# Designing an antibody against a CopG-family ribbon-helix-helix protein

The target is a ribbon-helix-helix protein of the CopG family from Mesorhizobium.

Target sequence: MTRQSIAEELESAADRIADISRADLQIILRRAALMLRNVAGVPLEPATEDALNSIAAEMKIGRADLIQIVLREWLETNAYLQVREIDEESETNGSA

Starting antibody, heavy and light variable domains: VH: EVQLVESGGGLVQPGKSLKLSCEASGFSFSNSPMHWVRQAPGRGLESVAYINSAGSNKKYADAVKGRFTVSRDNAKNLLFLQMNILKSEDTAMYYCARDDFGLDYWGQGTMVTVSS VL: DIQMTQSPSSLPASLGDRVTINCQASQDIDNFLNWYQQKPGKAPKLLIYYANYLEDGVPSRFSGSGSGRDSSFTISSLESEDIGSYYCQQDEELPVTFGPGTKLEIK

Predicted complex (target, then binder):
Amino acid sequence: MTRQSIAEELESAADRIADISRADLQIILRRAALMLRNVAGVPLEPATEDALNSIAAEMKIGRADLIQIVLREWLETNAYLQVREIDEESETNGSA
Amino acid sequence: EVQLVESGGGLVQPGKSLKLSCEASGFSFSNSPMHWVRQAPGRGLESVAYINSAGSNKKYADAVKGRFTVSRDNAKNLLFLQMNILKSEDTAMYYCARDDFGLDYWGQGTMVTVSS
Amino acid sequence: DIQMTQSPSSLPASLGDRVTINCQASQDIDNFLNWYQQKPGKAPKLLIYYANYLEDGVPSRFSGSGSGRDSSFTISSLESEDIGSYYCQQDEELPVTFGPGTKLEIK
């Protein structure tokens, strides 16, 4: 199943919520859970996982968001990516 | 036991139409996205069509877009492929397949031969 | 559409060999990559989903790995029942697309 097809199945279930059986809803929710685990599925050592989870909890953000921040910062620091340009946050306010 | 049974294949002349059916049993058909996949004799697998569980979203391979229509009847556990303006390159074994993290169950196929 | 390639197209091997089949996508598909086996005269059978998850009932000698554009499929010790064709399939976007297949033969 693609990300799009899982999203379509969830939206369809929500539209049919009055008529969908508990068993069918359980199937759909388990599919969504498996997709979410797969999207996050770079295997990391337990110590690395524990550190990421602790930092994410302290920062009150998701694990995936934290990983994106860490990877982006490393790539920018090592000149593999250009530092984020102001236009991503600057459509109206970057002219200040 | 999950079963998928295709039917409606046969010999047909170019430019004609054919409608394939797939009867599903042993699982919740109305919660399952479905695919049609074809295989020309001695060739590889080629995706033909996709339909979501509700029948509200459909996708087609470029080679069949505008000629083929996928549809479903969830009350009868039936999947359909309407094939119009058939060409010799449409000659293939046609499979229906269930989508549950990959195409995890396939029918045995129905053969379509498009020949003068 | 995402183009898929496989190598080799034909693979003669001996019983007990370690066999590896490679798959490449025309764009990044993360780990949304499935592997199928097709025995002569039969429908395809799903072996591996999401690059490295084994489908229920599939022997542990089968494995998969990879992410991004490159994926591989391995049989750790070839058995006679493993003869057939093997296909990768991207599951990143619709319509899904298959690799051209690899025919595995006993030499």
């Amino acid at each position: 199943m693609t990300r799009q097809s899982i999203a379509e199945e969830l939206e369809s279930a929500a539209d049919r919520i009055a008529d969908i059986s508990r068993a069918d809803l359980q199937i759909i929710l388990r599919r969504a859970a498996l997709m979410l685990r797969n999207v996050a599925g770079v295997p990391l050592e337990p110590a690395t996982e524990d550190a990421l989870n602790s930092i994410a909890a302290e920062m009150k953000i998701g694990r995936a968001d934290l990983i994106q921040i860490v990877l982006r910062e490393w790539l920018e620091t090592n000149a593999y990516l250009q530092v984020r340009e102001i236009d991503e946050e600057s459509e109206t306010n970057g002219s200040a | 036991e999950v079963q998928l049974v295709e039917s409606g294949g046969g010999l047909v002349q170019p430019g004609k139409s054919l409608k394939l059916s797939c009867e599903a049993s042993g699982f919740s058909f109305s919660n399952s996205p479905m695919h049609w996949v074809r295989q020309a004799p001695g060739r590889g697998l080629e995706s033909v069509a996709y339909i979501n569980s509700a029948g509200s979203n459909k996708k087609y391979a470029d080679a069949v877009k505008g000629r083929f229509t996928v549809s479903r009847d969830n009350a009868k556990n039936l999947l359909f492929l309407q094939m119009n303006i058939l060409k010799s390159e449409d000659t293939a074994m046609y499979y229906c397949a269930r989508d549950d993290f990959g195409l995890d169950y396939w029918g045995q196929g129905t053969m379509v031969t498009v020949s003068s | 559409d995402i183009q898929m390639t496989q190598s080799p197209s034909s693979l003669p091997a001996s019983l007990g060999d370690r066999v590896t089949i490679n798959c490449q996508a025309s764009q990044d598909i993360d780990n949304f990559l499935n592997w199928y086996q097709q025995k002569p005269g039969k429908a395809p059978k799903l072996l591996i989903y999401y690059a490295n998850y084994l489908e229920d009932g599939v022997p542990s000698r089968f494995s998969g790995s990879g992410s991004g554009r490159d994926s591989s499929f391995t049989i750790s010790s070839l058995e006679s029942e493993d003869i057939g064709s093997y296909y990768c399939q991207q599951d990143e976007e619709l319509p899904v697309t298959f690799g051209p297949g690899t025919k595995l033969e006993i030499k």

Every structure and every change in binding described here is a computer model's prediction, not a laboratory observation.

## 1. H:Ser53, L:Phe32 and L:Tyr53

The first mutant carries H:serine 53 to aspartate, L:phenylalanine 32 to valine and L:tyrosine 53 to asparagine. If the binder is given these three swaps, it will likely bind the target worse, so the baseline remains the starting antibody.

H: marks the heavy chain and L: the light chain, each numbered straight along its sequence. H:Ser53 sits in the second heavy-chain loop, L:Phe32 in the first light-chain loop and L:Tyr53 in the second. The swaps add a negative charge and remove two aromatic rings. Neither antibody has a trustworthy modelled pose, so no contact explains the loss.

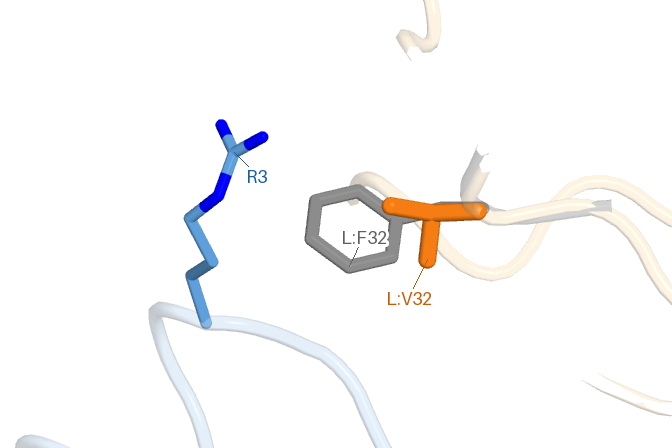
L:phenylalanine 32 to valine, with the old side chain in gray, the new one in orange and target residue Arg3 in blue. These views use one predicted model apiece and draw its polar contacts as dashes; the text counts only contacts that most of the models share.

## 2. H:Ser53, H:Lys59, L:Glu93 and L:Leu94

This mutant combines H:serine 53 to asparagine, H:lysine 59 to leucine, L:glutamate 93 to serine and L:leucine 94 to lysine. Flag on this set: possible affinity loss, by prediction. The baseline stays put.

Both heavy-chain positions lie in the second loop, and both light-chain positions in the third. The heavy chain gives up a positive charge at 59, while the light chain loses a negative one at 93 and gains a positive one at 94. That redistributes a lot of charge, but without a dependable pose before or after, the model can't say which change matters.

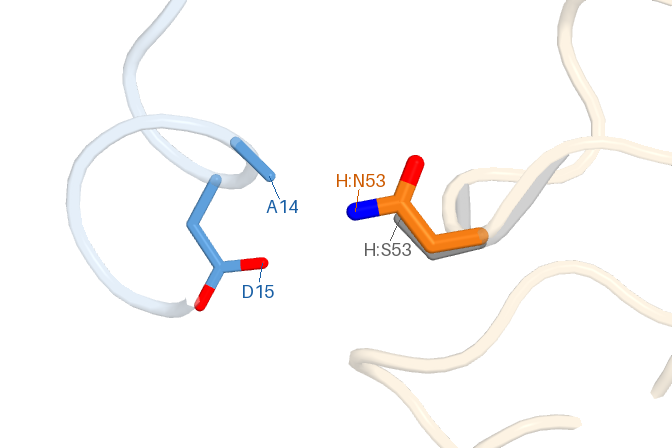
H:serine 53 to asparagine, shown with target residues Ala14 and Asp15.

## 3. H:Asn57 and L:Leu94

Here H:asparagine 57 becomes valine, in the second heavy-chain loop, and L:leucine 94 again becomes lysine. The predicted effect of the pair on binding is detrimental, and neither swap is kept.

Valine cannot hydrogen-bond through its side chain as asparagine can, and lysine replaces a greasy side chain with a charged one. Whether either difference is felt at the interface remains open, since the contacts are unresolved in both models.

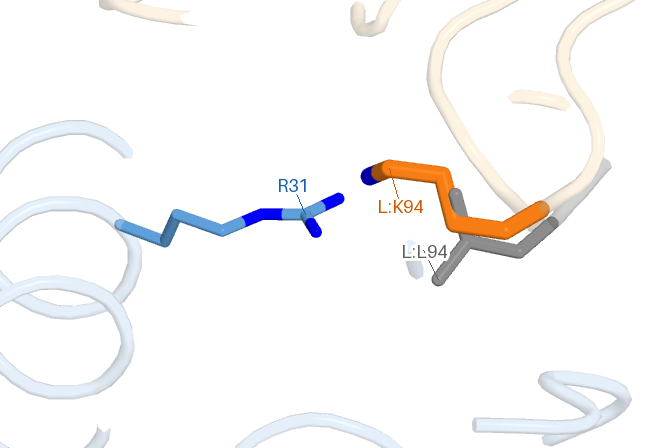
L:leucine 94 to lysine, shown with target residue Arg31.

## 4. H:Asp99 and L:Asp30

The swaps are H:aspartate 99 to glycine, in the third heavy-chain loop, and L:aspartate 30 to tyrosine, in the first light-chain loop. Carrying them, the modelled complex with the target appears less stable than the baseline, which is unchanged.

Both remove a negative charge. Glycine leaves no side chain at all, while tyrosine brings a bulky ring. The model places neither version firmly enough to tie the result to a contact.

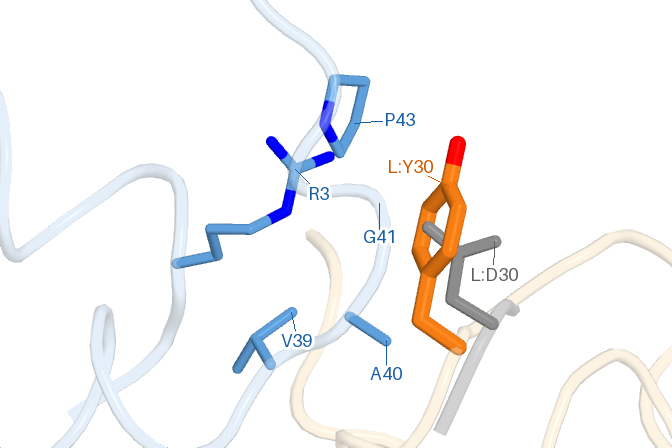
L:aspartate 30 to tyrosine, shown with target residues Arg3, Val39, Ala40, Gly41 and Pro43.

## 5. H:Gly102 and L:Asp30

It is H:glycine 102 to arginine and L:aspartate 30 to leucine that are being evaluated, and the resulting binder is predicted to be looser than the baseline. Both swaps are dropped.

H:Gly102 belongs to the third heavy-chain loop, where arginine adds length and positive charge. At L:30, leucine trades a charge for a nonpolar side chain. The contacts are again too uncertain to separate the two effects.

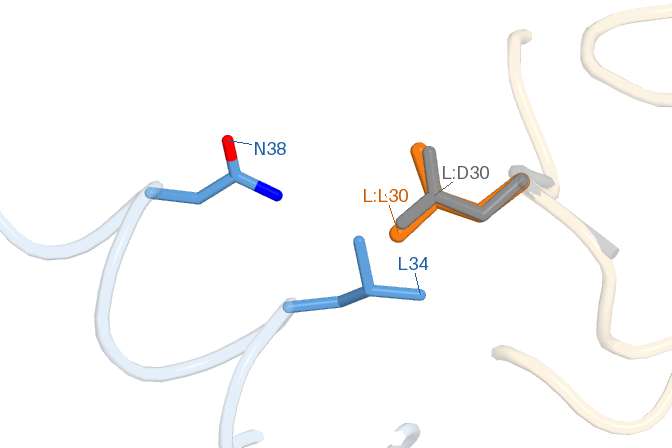
L:aspartate 30 to leucine, shown with target residues Leu34 and Asn38.

## 6. H:Asn31, H:Ser53, L:Tyr53 and L:Leu94

This mutant has H:asparagine 31 to aspartate, H:serine 53 to tyrosine, L:tyrosine 53 to glutamine and L:leucine 94 to serine. With these swaps, the binder is expected to bind less tightly, and the baseline holds.

H:Asn31 sits in the first heavy-chain loop and gains a negative charge. H:Ser53 gains an aromatic ring, L:Tyr53 loses one, and L:Leu94 turns small and polar. No reliable contacts are modelled on either side of the comparison, so the cause is unclear.

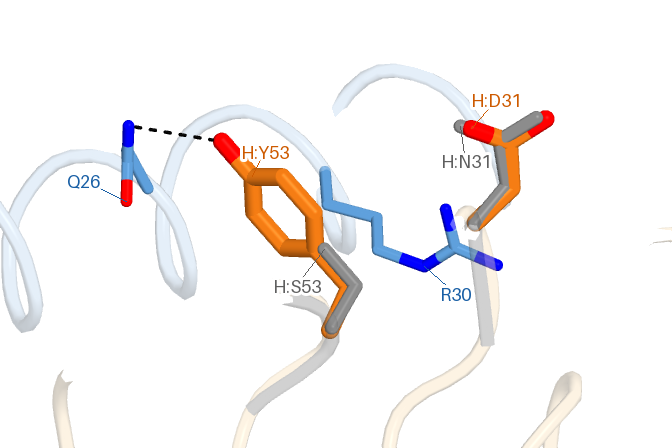
H:asparagine 31 to aspartate and H:serine 53 to tyrosine, shown with target residues Gln26 and Arg30.

## 7. H:Asn31 and H:Ala54

The swaps are H:asparagine 31 to threonine and H:alanine 54 to glutamine, in the first and second heavy-chain loops. If the binder is given both, it will likely bind the target better. Both are carried forward, and this mutant is the new baseline.

The baseline's contacts were unresolved, but now a pose emerges. H:Thr31 rests against target Asp24 and Ile28, and its backbone hydrogen-bonds to Arg31. H:Gln54 lies against Arg16. Glutamine's longer side chain probably offers more contact surface than alanine's, though the trial doesn't separate the two swaps.

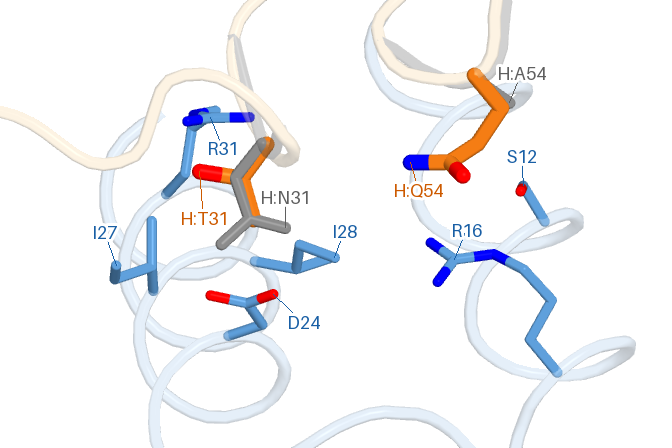
H:asparagine 31 to threonine and H:alanine 54 to glutamine, shown with target residues Ser12, Arg16, Asp24, Ile27, Ile28 and Arg31.

## 8. H:Thr31, H:Asp100, H:Phe101 and L:Phe32

Four swaps come together: H:threonine 31 to serine, H:aspartate 100 to asparagine, H:phenylalanine 101 to glycine and L:phenylalanine 32 to tyrosine. Flag on this set: possible affinity loss, by prediction. None is kept.

In the baseline, H:Thr31 touches Asp24 and Ile28, H:Asp100 forms a salt bridge with Arg31, H:Phe101 packs against Ile6, Arg31, Leu34 and Met35, and L:Phe32 covers Arg3, Met35 and Val39. The mutant has no dependable pose. Losing the nonpolar bulk of H:Phe101 is a plausible contributor, but no swap is tested alone.

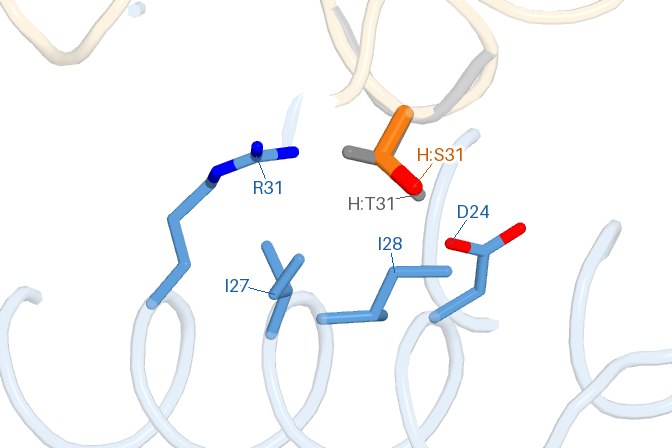
H:threonine 31 to serine, shown with target residues Asp24, Ile27, Ile28 and Arg31.

## 9. H:Asn52 and L:Asn31

This mutant has H:asparagine 52 to arginine and L:asparagine 31 to methionine. The predicted effect on binding is strongly detrimental, and the baseline stands.

H:Asn52, in the second heavy-chain loop, makes only slight contact with target Glu8 and Glu9. L:Asn31, in the first light-chain loop, has no lasting contact. Arginine ought to suit two glutamates on charge alone, so charge doesn't account for the result, and the mutant's own contacts are unresolved.

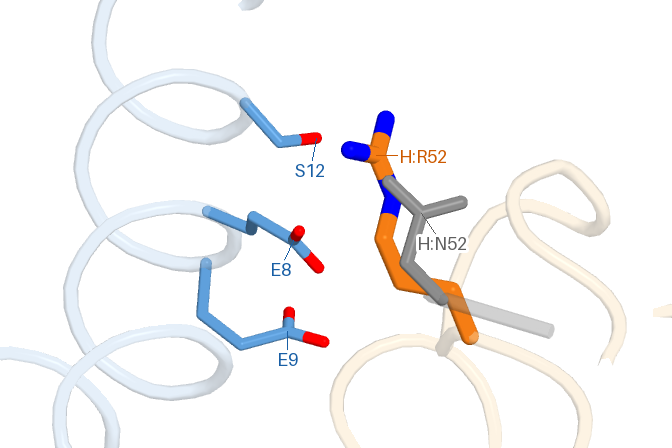
H:asparagine 52 to arginine, shown with target residues Glu8, Glu9 and Ser12.

## 10. H:Asp99 and L:Phe32

The swaps are H:aspartate 99 to lysine and L:phenylalanine 32 to alanine. Carrying them, the modelled complex appears far less stable than the baseline, and both are discarded.

The side chain of H:Asp99 hydrogen-bonds to the backbone of target Met1 and packs against that residue. L:Phe32 covers Arg3, Met35 and Val39. The mutant keeps no trustworthy version of these contacts. Alanine is too small to replace the phenylalanine ring, which likely contributes, but the charge reversal at H:99 is tested at the same time.

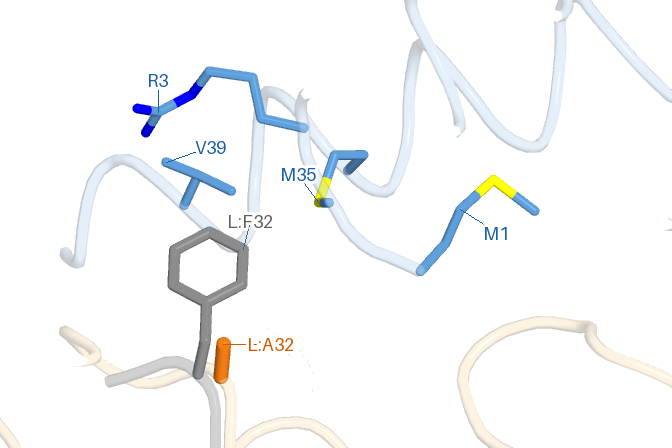
L:phenylalanine 32 to alanine, shown with target residues Met1, Arg3, Met35 and Val39.

## 11. H:Ser30, H:Asn57, H:Lys59 and L:Tyr50

It is H:serine 30 to arginine, H:asparagine 57 to serine, H:lysine 59 to arginine and L:tyrosine 50 to serine that are being evaluated, and the resulting binder is predicted to be tighter than the baseline. All four are carried forward.

H:Ser30 only grazed Asp24, whereas H:Arg30 forms a salt bridge with it. H:Lys59 had no steady contact, and H:Arg59 pairs with Glu8. H:Ser57 keeps the hydrogen bond to Glu8 that asparagine made. L:Ser50 gives up tyrosine's packing on Met35 and barely reaches Asn38, but L:Asn31 now hydrogen-bonds to the backbone of Asn38. There are losses too: H:Ser28's hydrogen bond to Asp24, H:Asp100's salt bridge with Arg31 and H:Phe101's contact with Ile6. The two new opposite-charge pairs probably help outweigh them.

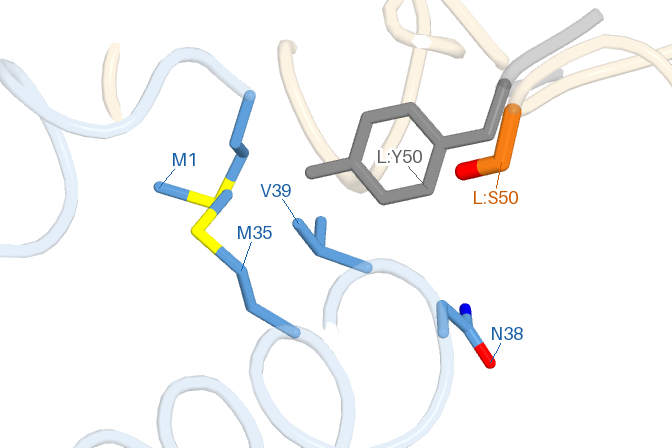
L:tyrosine 50 to serine, shown with target residues Met1, Met35, Asn38 and Val39.

## 12. H:Asn52, H:Gln54 and L:Val96

This mutant takes H:asparagine 52 to histidine, H:glutamine 54 to aspartate and L:valine 96 to threonine. With these swaps, the binder is expected to bind far less tightly, so the baseline is unchanged.

H:Asn52 lightly touches Glu8 and Glu9, H:Gln54 packs on Arg16, and L:Val96, in the third light-chain loop, just meets Thr2. None of these contacts can be placed reliably in the mutant. Aspartate's charge should complement Arg16, so charge at H:54 doesn't explain the drop.

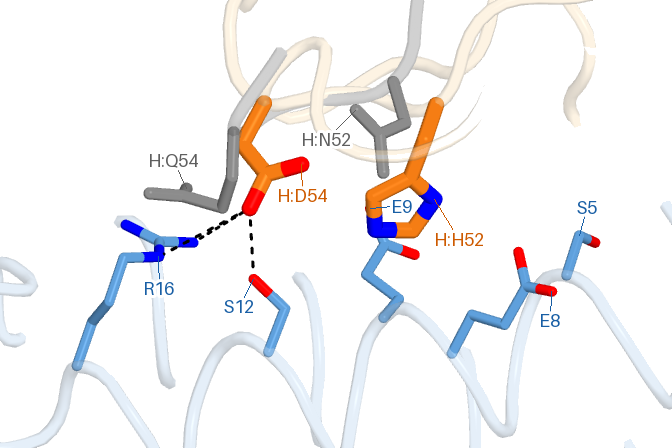
H:asparagine 52 to histidine and H:glutamine 54 to aspartate, shown with target residues Ser5, Glu8, Glu9, Ser12 and Arg16.

## 13. H:Asn52, H:Phe101 and L:Leu94

The swaps are H:asparagine 52 to aspartate, H:phenylalanine 101 to methionine and L:leucine 94 to aspartate. If the binder is given all three, it will likely bind the target better. They join the baseline.

H:Met101 keeps the packing on Leu34 and Met35 but loses Arg31. L:Leu94 lay against Thr2 and Gln4, while L:Asp94 stays on Thr2 and adds a hydrogen bond to it. Elsewhere, H:Thr31 regains Ile28, and H:Tyr50 and H:Arg59 each hydrogen-bond to Ser5. These polar gains may underlie the improvement. H:Asp52 is the awkward part, since it places a negative charge near Glu8 and Glu9, which should repel it.

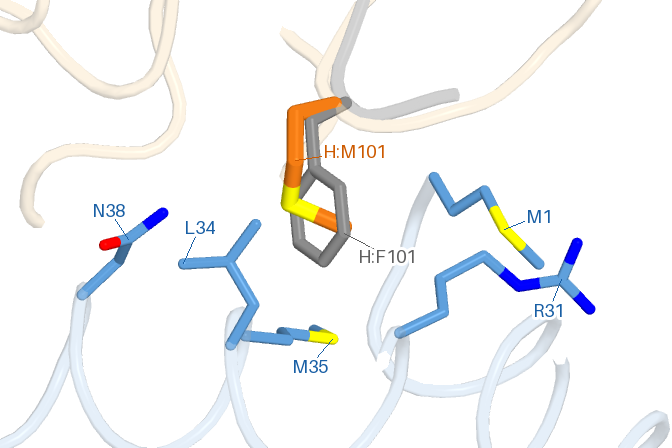
H:phenylalanine 101 to methionine, shown with target residues Met1, Arg31, Leu34, Met35 and Asn38.

## 14. L:Asp30, L:Asn52 and L:Tyr53

This light-chain mutant has L:aspartate 30 to glycine, L:asparagine 52 to aspartate and L:tyrosine 53 to lysine. Flag on the set: possible no-op for affinity, by prediction. The baseline is kept, without these swaps.

L:Asp30 forms a salt bridge with target Arg3 that glycine cannot make. L:52 has no steady contact either way, and L:Lys53 only brushes Asn38, where tyrosine packed. The pose also shifts, which may compensate, but the listed contacts don't show how.

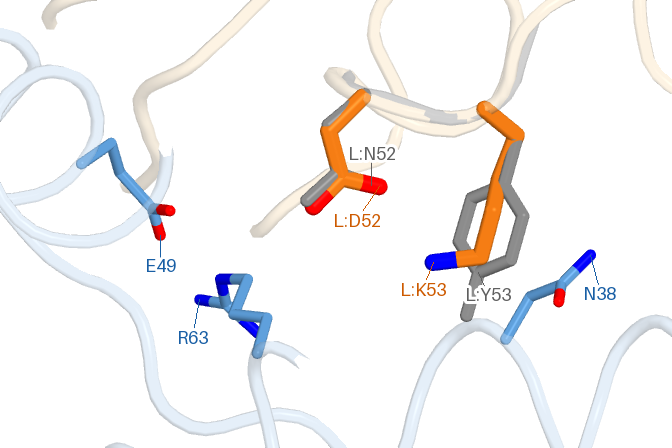
L:asparagine 52 to aspartate and L:tyrosine 53 to lysine, shown with target residues Asn38, Glu49 and Arg63.

## 15. H:Ser28, H:Ser57, H:Asp100 and H:Gly102

The swaps are H:serine 28 to arginine, H:serine 57 to aspartate, H:aspartate 100 to asparagine and H:glycine 102 to arginine. Their predicted combined effect on binding is strongly detrimental, and none is kept.

H:Ser28 lightly touches Asp24 and Ile27, H:Ser57 hydrogen-bonds to Glu8, H:Asp100 shares a backbone-to-backbone hydrogen bond with Met1, and H:Gly102 grazes Met1. The mutant has no reliable pose. Putting aspartate beside Glu8 likely adds repulsion, though three other swaps accompany it.

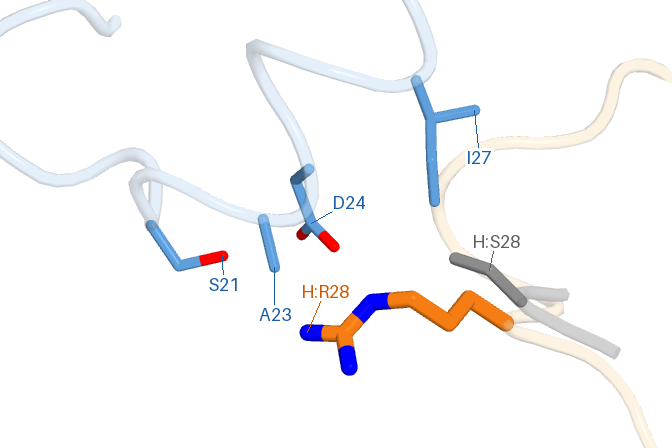
H:serine 28 to arginine, shown with target residues Ser21, Ala23, Asp24 and Ile27.

## The best design

The best design overall is the mutant from trial 13, which includes the swaps kept in trials 7 and 11. It is predicted to bind far better than the starting antibody, with moderate confidence in its modelled interface.

Final antibody, heavy and light variable domains: VH: EVQLVESGGGLVQPGKSLKLSCEASGFSFRTSPMHWVRQAPGRGLESVAYIDSQGSSKRYADAVKGRFTVSRDNAKNLLFLQMNILKSEDTAMYYCARDDMGLDYWGQGTMVTVSS VL: DIQMTQSPSSLPASLGDRVTINCQASQDIDNFLNWYQQKPGKAPKLLIYSANYLEDGVPSRFSGSGSGRDSSFTISSLESEDIGSYYCQQDEEDPVTFGPGTKLEIK

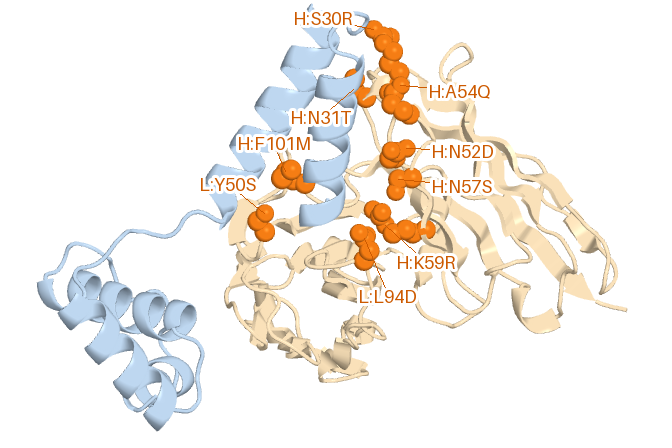
The whole final complex, with the target in pale blue, the binder in pale orange and the side chains that differ from the start as orange spheres.

## What this target wants from a binder

The predictions favor positive charge opposite the target's acidic residues, at particular positions. H:Arg30 pairs with Asp24 and H:Arg59 with Glu8. Arginine is no universal answer: mutants with it at H:28, H:52 or H:102 all fare worse, though always alongside other swaps. At H:57, a small polar serine serves Glu8, while the mutants with valine or aspartate there lose ground.

Around Leu34, Met35 and Val39, the surface favors nonpolar side chains. Methionine at H:101 works within a winning set, whereas glycine appears in a losing one. L:Phe32 is best left alone, as valine, tyrosine and alanine all appear in weaker mutants.

Near the target's first residues, polar and acidic side chains look useful: H:Asp99 on Met1, L:Asp94 on Thr2 and L:Glu92 on Arg3. Glycine and lysine at H:99 both accompany losses, as do lysine and serine at L:94. L:Asp30 also pairs with Arg3, but a mutant with glycine there holds even, so that salt bridge may be dispensable.

Threonine at H:31 and glutamine at H:54 are worth keeping, since the tested alternatives all come with weaker predicted binding. H:Asp52 calls for caution: it belongs to the best design, yet sits near two glutamates. Because every trial combines swaps, these are leads to test one at a time, not settled rules.